# Mutating a minibinder against an AbrB/MazE/SpoVT family protein

The target was an AbrB/MazE/SpoVT family DNA-binding domain-containing protein from Erysipelotrichia, possibly a single domain of it.

Target sequence: MNYKSEVKILDDKGRISISKELRDSLQFEKGAVLKLQIKDGNLLIRKVGILDHEGNSDKEIMNNIQNAFNALSKKEKLRIAKQIISMIEGVD

Starting binder, 72 residues: SEEEDGDYSIEELQEMVRKLKKYLIEKFGDKLKKYGVAGVLSVDVESEDEDELMEQLTILLSYIMFFMIVLQ

Here is the predicted structure of the unmutated complex.
Amino acid sequence: MNYKSEVKILDDKGRISISKELRDSLQFEKGAVLKLQIKDGNLLIRKVGILDHEGNSDKEIMNNIQNAFNALSKKEKLRIAKQIISMIEGVD
Amino acid sequence: SEEEDGDYSIEELQEMVRKLKKYLIEKFGDKLKKYGVAGVLSVDVESEDEDELMEQLTILLSYIMFFMIVLQ
């Protein structure tokens, strides 16, 4: 498939920006953890998932939890968060 | 967020995310490293975007719930 190609200039701190178009195409959302590798003289950038190493059953458990939370309304998520925070602040 | 029944402001959402992140680190920090998922620690608690804050809150709740289930 045709890849989008962009030219970026590295600054004096070794930084480049990844365009929104590339981030959307690669699903690099804000907060994503990226693994950088040198491969054949190139820089490979990949998103690291929650269970990228091992633990396929744990991945299924986490997927089910995320699906359950994604089905909740904003109000329900905030209610749960407040309950957990109340537990945290009461447990020392 | 400003119009919820709880009247949560952006600053209140940031505080909730910050507290959940702190708890996850304190309670499950070693497990985050063991499972190779320390990347959850990069959530941006200073975001001014409600949708981003809600996404980060959901992610943190998911990890907390996951470890509560798996380690029980």
């Amino acid at each position: 498939m045709n890849y989008k190609s962009e030219v970026k200039i590295l600054d004096d701190k070794g930084r480049i920006s990844i365009s929104k178009e590339l981030r959307d195409s690669l699903q690099f959302e804000k907060g994503a953890v990226l693994k950088l590798q040198i491969k054949d003289g190139n820089l490979l950038i990949r998103k690291v998932g929650i269970l990228d190493h091992e633990g396929n059953s744990d991945k299924e458990i986490m997927n089910n939890i995320q699906n359950a939370f994604n089905a909740l309304s904003k109000k329900e998520k905030l209610r749960i968060a407040k309950q957990i925070i109340s537990m945290i602040e009461g447990v020392d | 967020s400003e119009e919820e029944d709880g009247d949560y402001s952006i600053e209140e959402l940031q505080e909730m995310v910050r507290k959940l992140k702190k708890y996850l680190i304190e309670k499950f920090g070693d497990k985050l490293k063991k499972y190779g998922v320390a990347g959850v620690l990069s959530v941006d608690v200073e975001s001014e975007d409600e949708d981003e804050l809600m996404e980060q809150l959901t992610i943190l709740l998911s990890y907390i719930m996951f470890f509560m289930i798996v380690l029980q």

The site was largely helical. It offered a hydrophobic surface, including target Ile61, Met62, Ile65, Phe69, Leu78, Ala81 and Ile85, bordered by charged side chains. The binder covered it mainly with helices 1 and 3.

All structures and changes in binding described here were predicted, not measured. Each step mutated the reference, meaning the best binder so far, and was compared with it.

## Step 1: Tyr23→Arg, Val40→Leu, Leu61→Lys, Phe66→Tyr

In binder helix 3, Leu61 touched target Phe69 and Ala81, while Phe66 lay against target Asp58, Ile61, Met62 and Ile65. Tyr23 met target Ile88, and Val40 had no stable partner. The modelled interaction became far weaker, and the starting design remained the reference. No reliable pose emerged, but burying a lysine's charge at position 61 was a plausible cause.

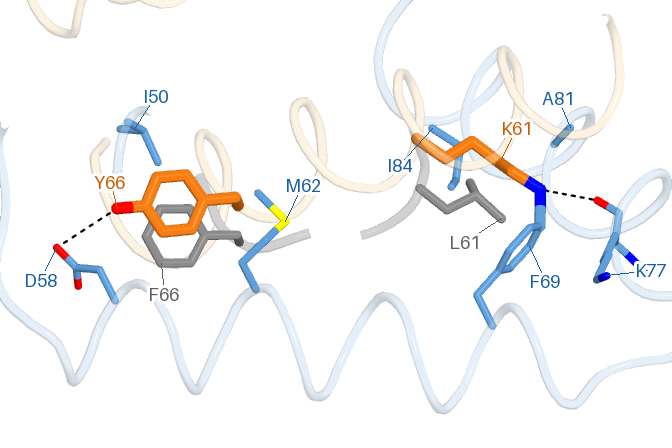
Phe66→Tyr and Leu61→Lys near target Asp58, Met62, Phe69 and Ala81, with old side chains gray, new ones orange and target residues blue. Each close-up shows one of several predicted models, with close polar atoms joined by dashes; the text goes by what most predictions agree on, which may be fewer bonds.

## Step 2: Ser42→Glu

Binder Ser42, in helix 2, made no lasting target contact. Glutamate left the modelled interaction about the same and was not kept. It only grazed target Lys35, probably too loosely for the opposite charges to matter.

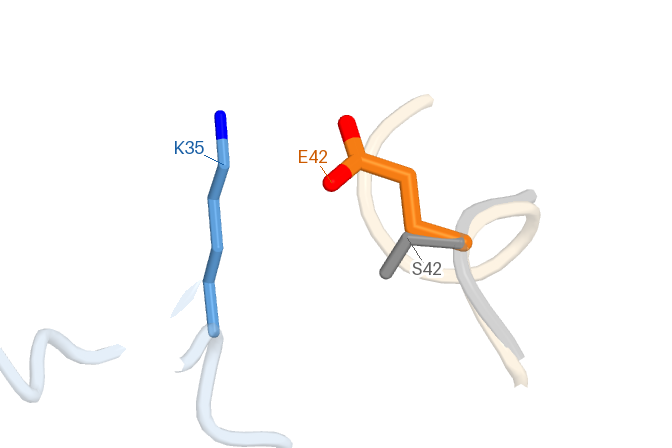
Ser42→Glu beside target Lys35, with the old binder overlaid on the new pose.

## Step 3: Ser62→Ile

Binder Ser62, in helix 3, touched only target Met62. The modelled interaction grew stronger, and this design became the reference. Isoleucine retained that contact and reached target Ile65, Gln66 and Phe69, while binder Leu57 gained target Lys77. The larger, nonpolar side chain probably covered hydrophobic surface that serine had left poorly packed.

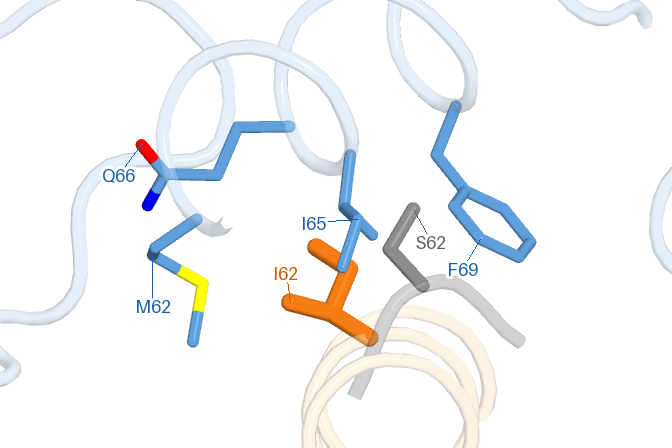
Ser62→Ile among target Met62, Ile65, Gln66 and Phe69.

## Step 4: Tyr35→Asn, Ile62→Phe, Tyr63→Asp, Phe66→Trp

Binder Tyr35 rested on target Leu51, and Tyr63 on target Ile50 and Met62. Binder Ile62 and Phe66 shared target Met62 and Ile65. A much weaker modelled interaction resulted, so the reference stood. Asn35 and Asp63 lost their hold on the target, Phe62 lost target Phe69, and Trp66 lost target Leu51. The short polar residues likely removed packing that the bulkier rings could not replace.

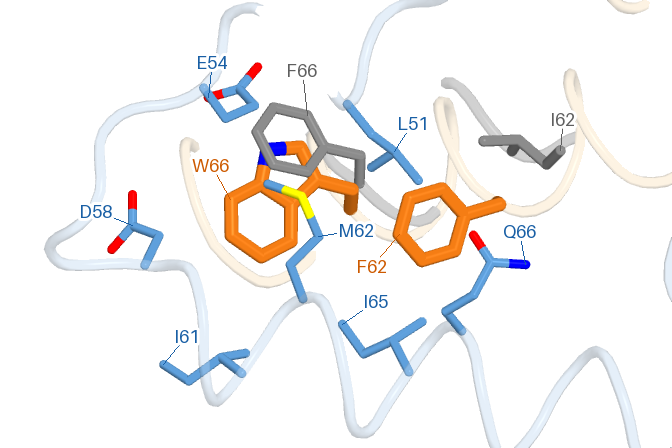
Phe66→Trp and Ile62→Phe near target Leu51, Ile61, Met62 and Ile65.

## Step 5: Glu3→Phe, Val37→Ala, Ser42→Glu, Val43→Ala

Of these binder residues, only Val37 in helix 2 had a steady partner, target Ile50. The modelled interaction hardly changed, and the mutations were dropped. Ala37 lost that contact, while Phe3 met target Lys75. These peripheral changes may have been minor or may have cancelled out.

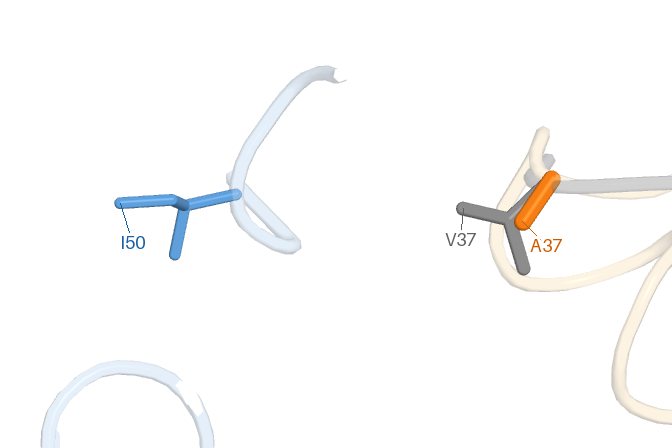
Val37→Ala beside target Ile50.

## Step 6: Asp5→Arg, Leu20→Phe, Lys34→Tyr, Phe66→Val

Binder Asp5 brushed target Lys75, Leu20 touched target Ile84 and Ile85, and Lys34 had no regular partner. Phe66 spanned target Leu51, Asp58, Ile61, Met62 and Ile65. The modelled interaction weakened sharply, leaving the reference in place. Phe20 added target Ala81 and Ile88, but Val66 held only target Met62 and Ile65, both of which binder Ile62 lost as the pose shifted. Valine was probably too small to stand in for the ring.

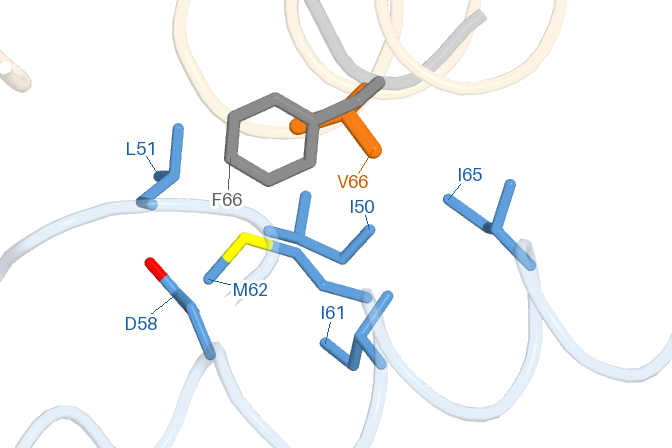
Phe66→Val near target Leu51, Asp58, Ile61, Met62 and Ile65.

## Step 7: Leu20→Ser, Tyr35→Trp, Met54→Tyr, Phe66→Leu

Binder Met54, in helix 3, lay against target Lys74, Lys77 and Leu78, while binder Leu20, Tyr35 and Phe66 made the contacts described above. This set made the modelled interaction far weaker and was discarded. The binder could not be placed with confidence, so contacts offered no explanation.

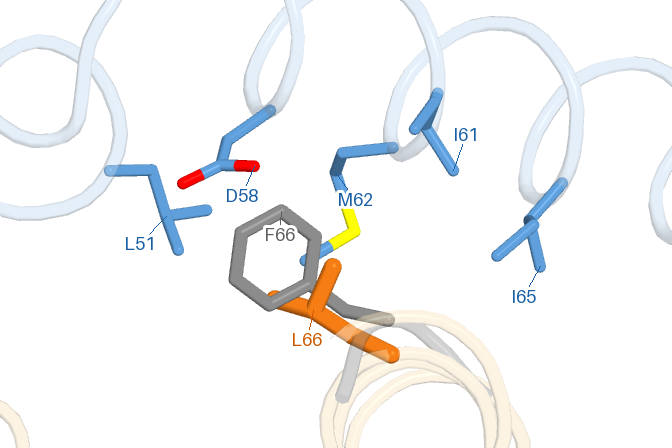
Phe66→Leu near target Leu51, Asp58, Ile61, Met62 and Ile65.

## Step 8: Lys19→Arg, Tyr23→Glu, Tyr35→Arg, Tyr63→Glu

Binder Lys19, in helix 1, touched target Ile85 and formed a salt bridge with target Glu89. The tyrosines covered target Ile88, Leu51, Ile50 and Met62. The modelled interaction got weaker, and nothing was carried forward. Arg19 preserved the bridge, but Glu23 put a like charge near target Glu89, and Arg35 and Glu63 merely skimmed target Met62. Repulsion and lost aromatic packing may both have contributed.

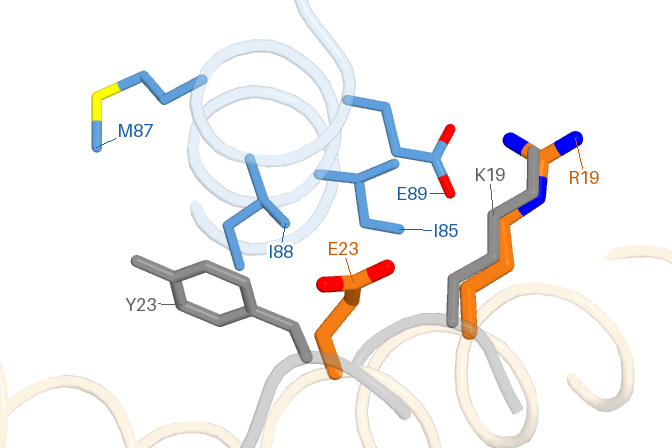
Lys19→Arg and Tyr23→Glu near target Ile85, Ile88 and Glu89.

## Step 9: Asp5→Asn

Asp5, in the binder's N-terminal loop, lightly touched target Lys75. With asparagine the modelled interaction was essentially unchanged, so aspartate stayed. The light contact persisted, suggesting that this charge contributed little in that reference.

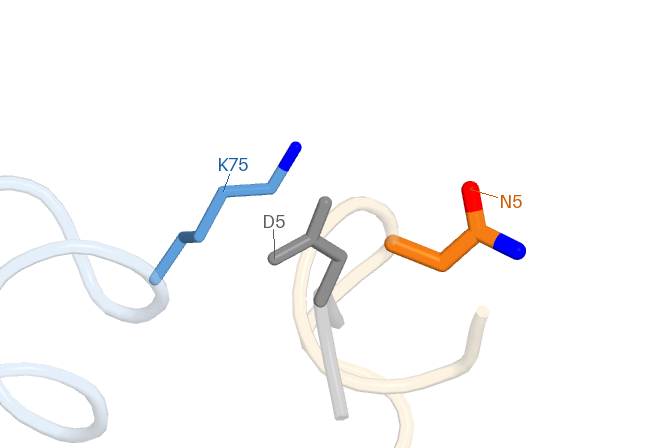
Asp5→Asn beside target Lys75, with the old binder overlaid on the new pose.

## Step 10: Tyr8→Glu, Tyr23→Phe, Met65→Phe, Leu71→Ser

Binder loop residue Tyr8 touched target Leu78, and Tyr23 touched target Ile88. In binder helix 3, Met65 met target Ile65 and Phe69, whereas Leu71 had no stable contact. The modelled interaction strengthened, and all four mutations joined Ile62 in the reference.

Phe65 kept methionine's partners and extended to target Ile80 and Ile84. Glu8 formed a salt bridge with target Lys82, and Phe23 still covered target Ile88 without the hydroxyl. Broader hydrophobic packing and the new charge pair were both plausible contributors, though neither was tested alone.

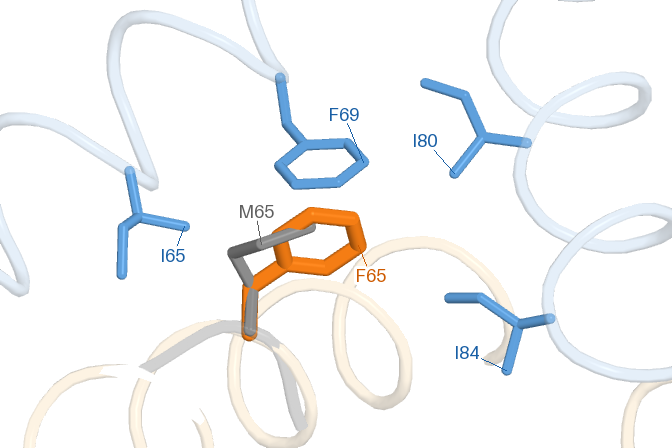
Met65→Phe among target Ile65, Phe69, Ile80 and Ile84.

## Step 11: Ser9→Thr

Binder Ser9 sat in a loop without a consistent target partner. The modelled interaction held steady, and serine was retained. Threonine found no partner either, which likely explained why its extra methyl group mattered little.

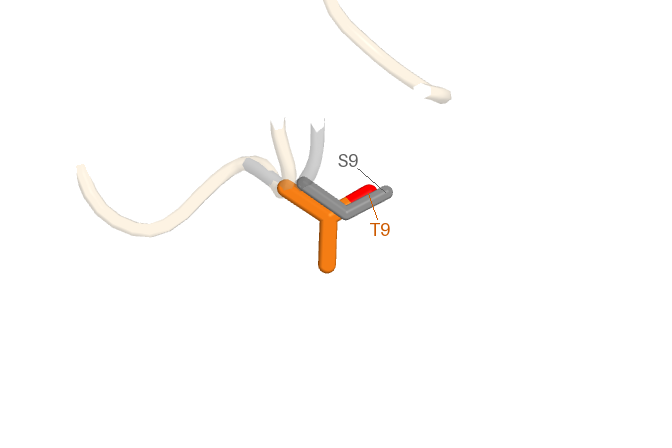
Ser9→Thr, with no target residue near enough to be drawn.

## Step 12: Leu57→Ile

Binder Leu57, in helix 3, rested against target Ala81. Its isomer gave a comparable modelled interaction and was not adopted. Ile57 only brushed target Leu78 and Ala81, but binder Leu13 gained target Leu78 and binder Leu61 gained target Ile80, perhaps compensating.

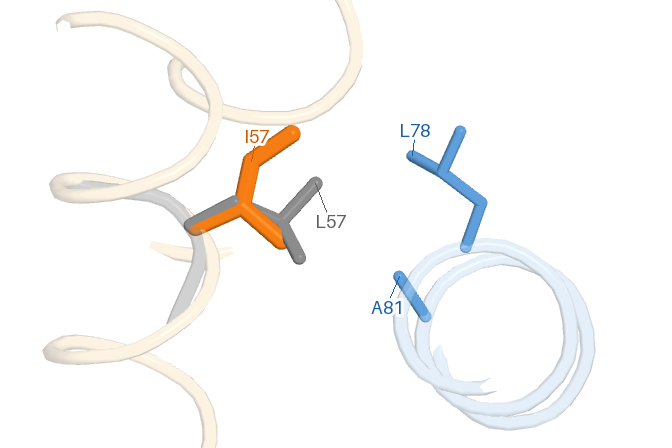
Leu57→Ile near target Leu78 and Ala81, with the old binder overlaid on the new pose.

## Step 13: Lys19→Asp, Tyr35→Lys, Leu61→Val, Tyr63→Phe

Binder Lys19 paired with target Glu89, and Tyr35 touched target Leu51 and hydrogen-bonded to target Asp58. Leu61 met target Phe69 and Ala81, and Tyr63 met target Ile50 and Met62. The modelled interaction came out weaker, so the reference was kept.

Val61 and Phe63 preserved their partners, and Lys35 traded its predecessor's contacts for a salt bridge with target Asp58. Asp19, however, faced target Glu89 with a like charge, and binder Thr58 lost its hydrogen bond to target Lys77. The charge reversal was a likely contributor, though it was not isolated.

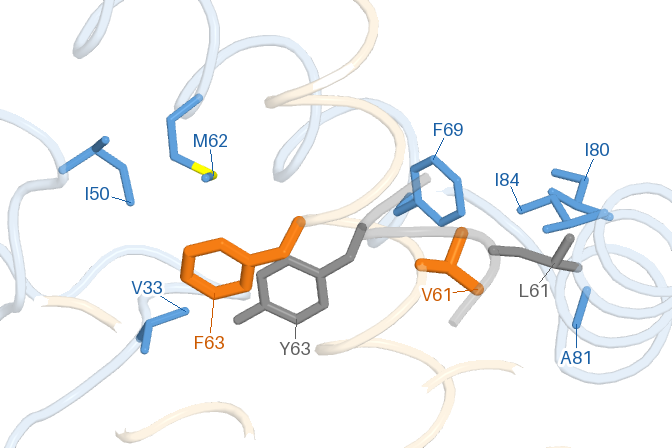
Leu61→Val and Tyr63→Phe near target Ile50, Met62, Phe69, Ala81 and Ile84.

## Step 14: Asp5→Pro, Glu50→Met, Thr58→Ser, Phe66→Lys

Binder Asp5 by now formed salt bridges with target Arg79 and Lys82, as Glu50 did with target Lys74. Thr58 hydrogen-bonded to target Lys77, and Phe66 covered the patch around target Ile61 and Ile65. The modelled interaction weakened greatly, and the set was rejected. Ser58 kept the hydrogen bond, but those bridges vanished and Lys66 touched only target Met62. Lost charge pairs and a charge on hydrophobic surface probably both hurt.

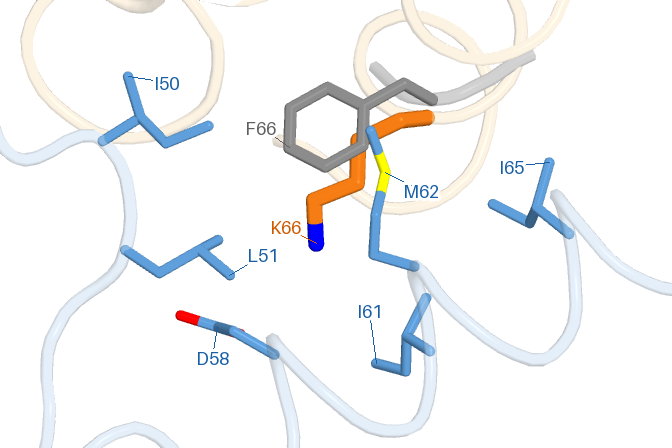
Phe66→Lys near target Ile50, Asp58, Ile61, Met62 and Ile65.

## Step 15: Lys19→Tyr, Leu61→Lys, Tyr63→Trp, Phe66→Ile

Binder Lys19 bridged to target Glu89, while binder Leu61, Tyr63 and Phe66 supplied much of helix 3's packing. The modelled interaction was far weaker, and the reference held. As in step 1, which also put lysine at binder position 61 and replaced Phe66, no dependable pose emerged. Disruption of the hydrophobic face was a reasonable guess.

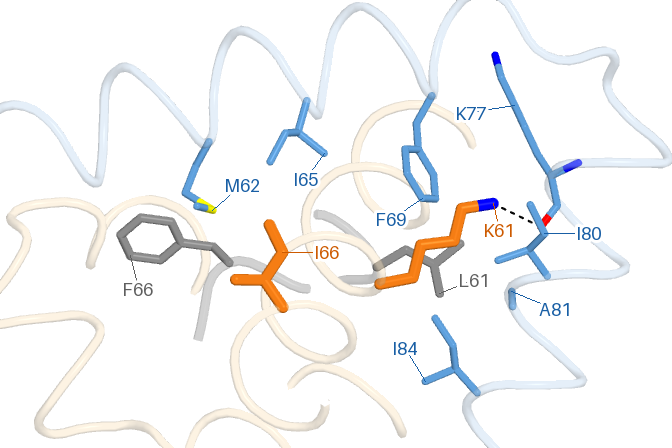
Leu61→Lys and Phe66→Ile near target Met62, Ile65, Phe69 and Ala81.

## Step 16: Asp51→Glu

Binder Asp51, in helix 3, had no persistent target contact. Lengthening it made no appreciable difference to the modelled interaction, and aspartate remained. Glu51 also lacked a partner, as might be expected of a conservative change outside the interface.

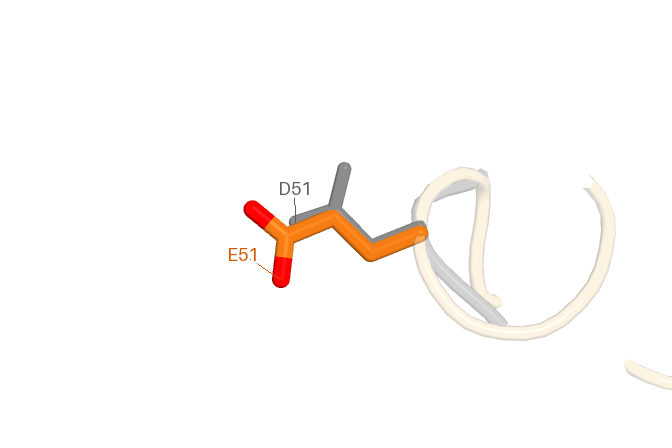
Asp51→Glu, with the old binder overlaid on the new pose and no target residue near enough to be drawn.

## The final design and what the target favored

The best design came from step 10 and carried Tyr8→Glu, Tyr23→Phe, Ser62→Ile, Met65→Phe and Leu71→Ser. Its modelled interaction was far stronger than the starting binder's, and its interface was predicted with confidence.

Final sequence: SEEEDGDESIEELQEMVRKLKKFLIEKFGDKLKKYGVAGVLSVDVESEDEDELMEQLTILLIYIFFFMIVSQ

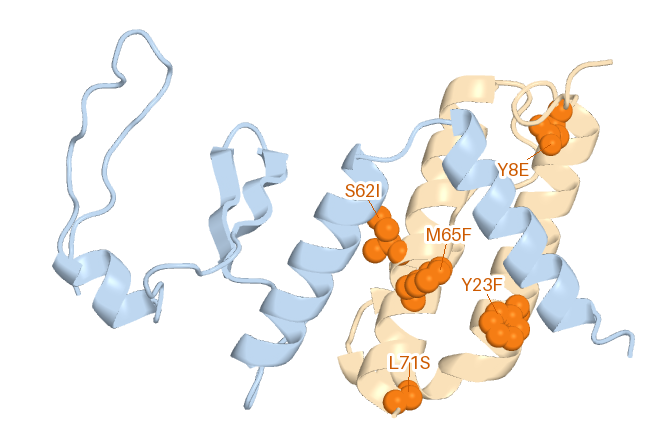
The final complex, with the target pale blue, the binder pale orange and side chains that differ from the start as orange spheres.

The predictions favored a continuous hydrophobic face on binder helix 3: aliphatic residues at 57, 61 and 62, and aromatic rings at 63, 65 and 66. Ile62 had the clearest support, having helped on its own. Every design that replaced Phe66 had a far weaker modelled interaction, although each also carried other mutations. On binder helix 1, Met16, Leu20, Phe23 and Tyr35 extended the packing.

Around that face, the predictions favored complementary charges, with binder Lys19 opposite target Glu89 and acidic binder residues at 8 and 50 opposite target Lys82 and Lys74. They disfavored combinations that put charges at binder positions 61, 63 or 66, shrank Phe66, or placed acids near target Glu89. Single mutations outside the main interface brought no predicted gain.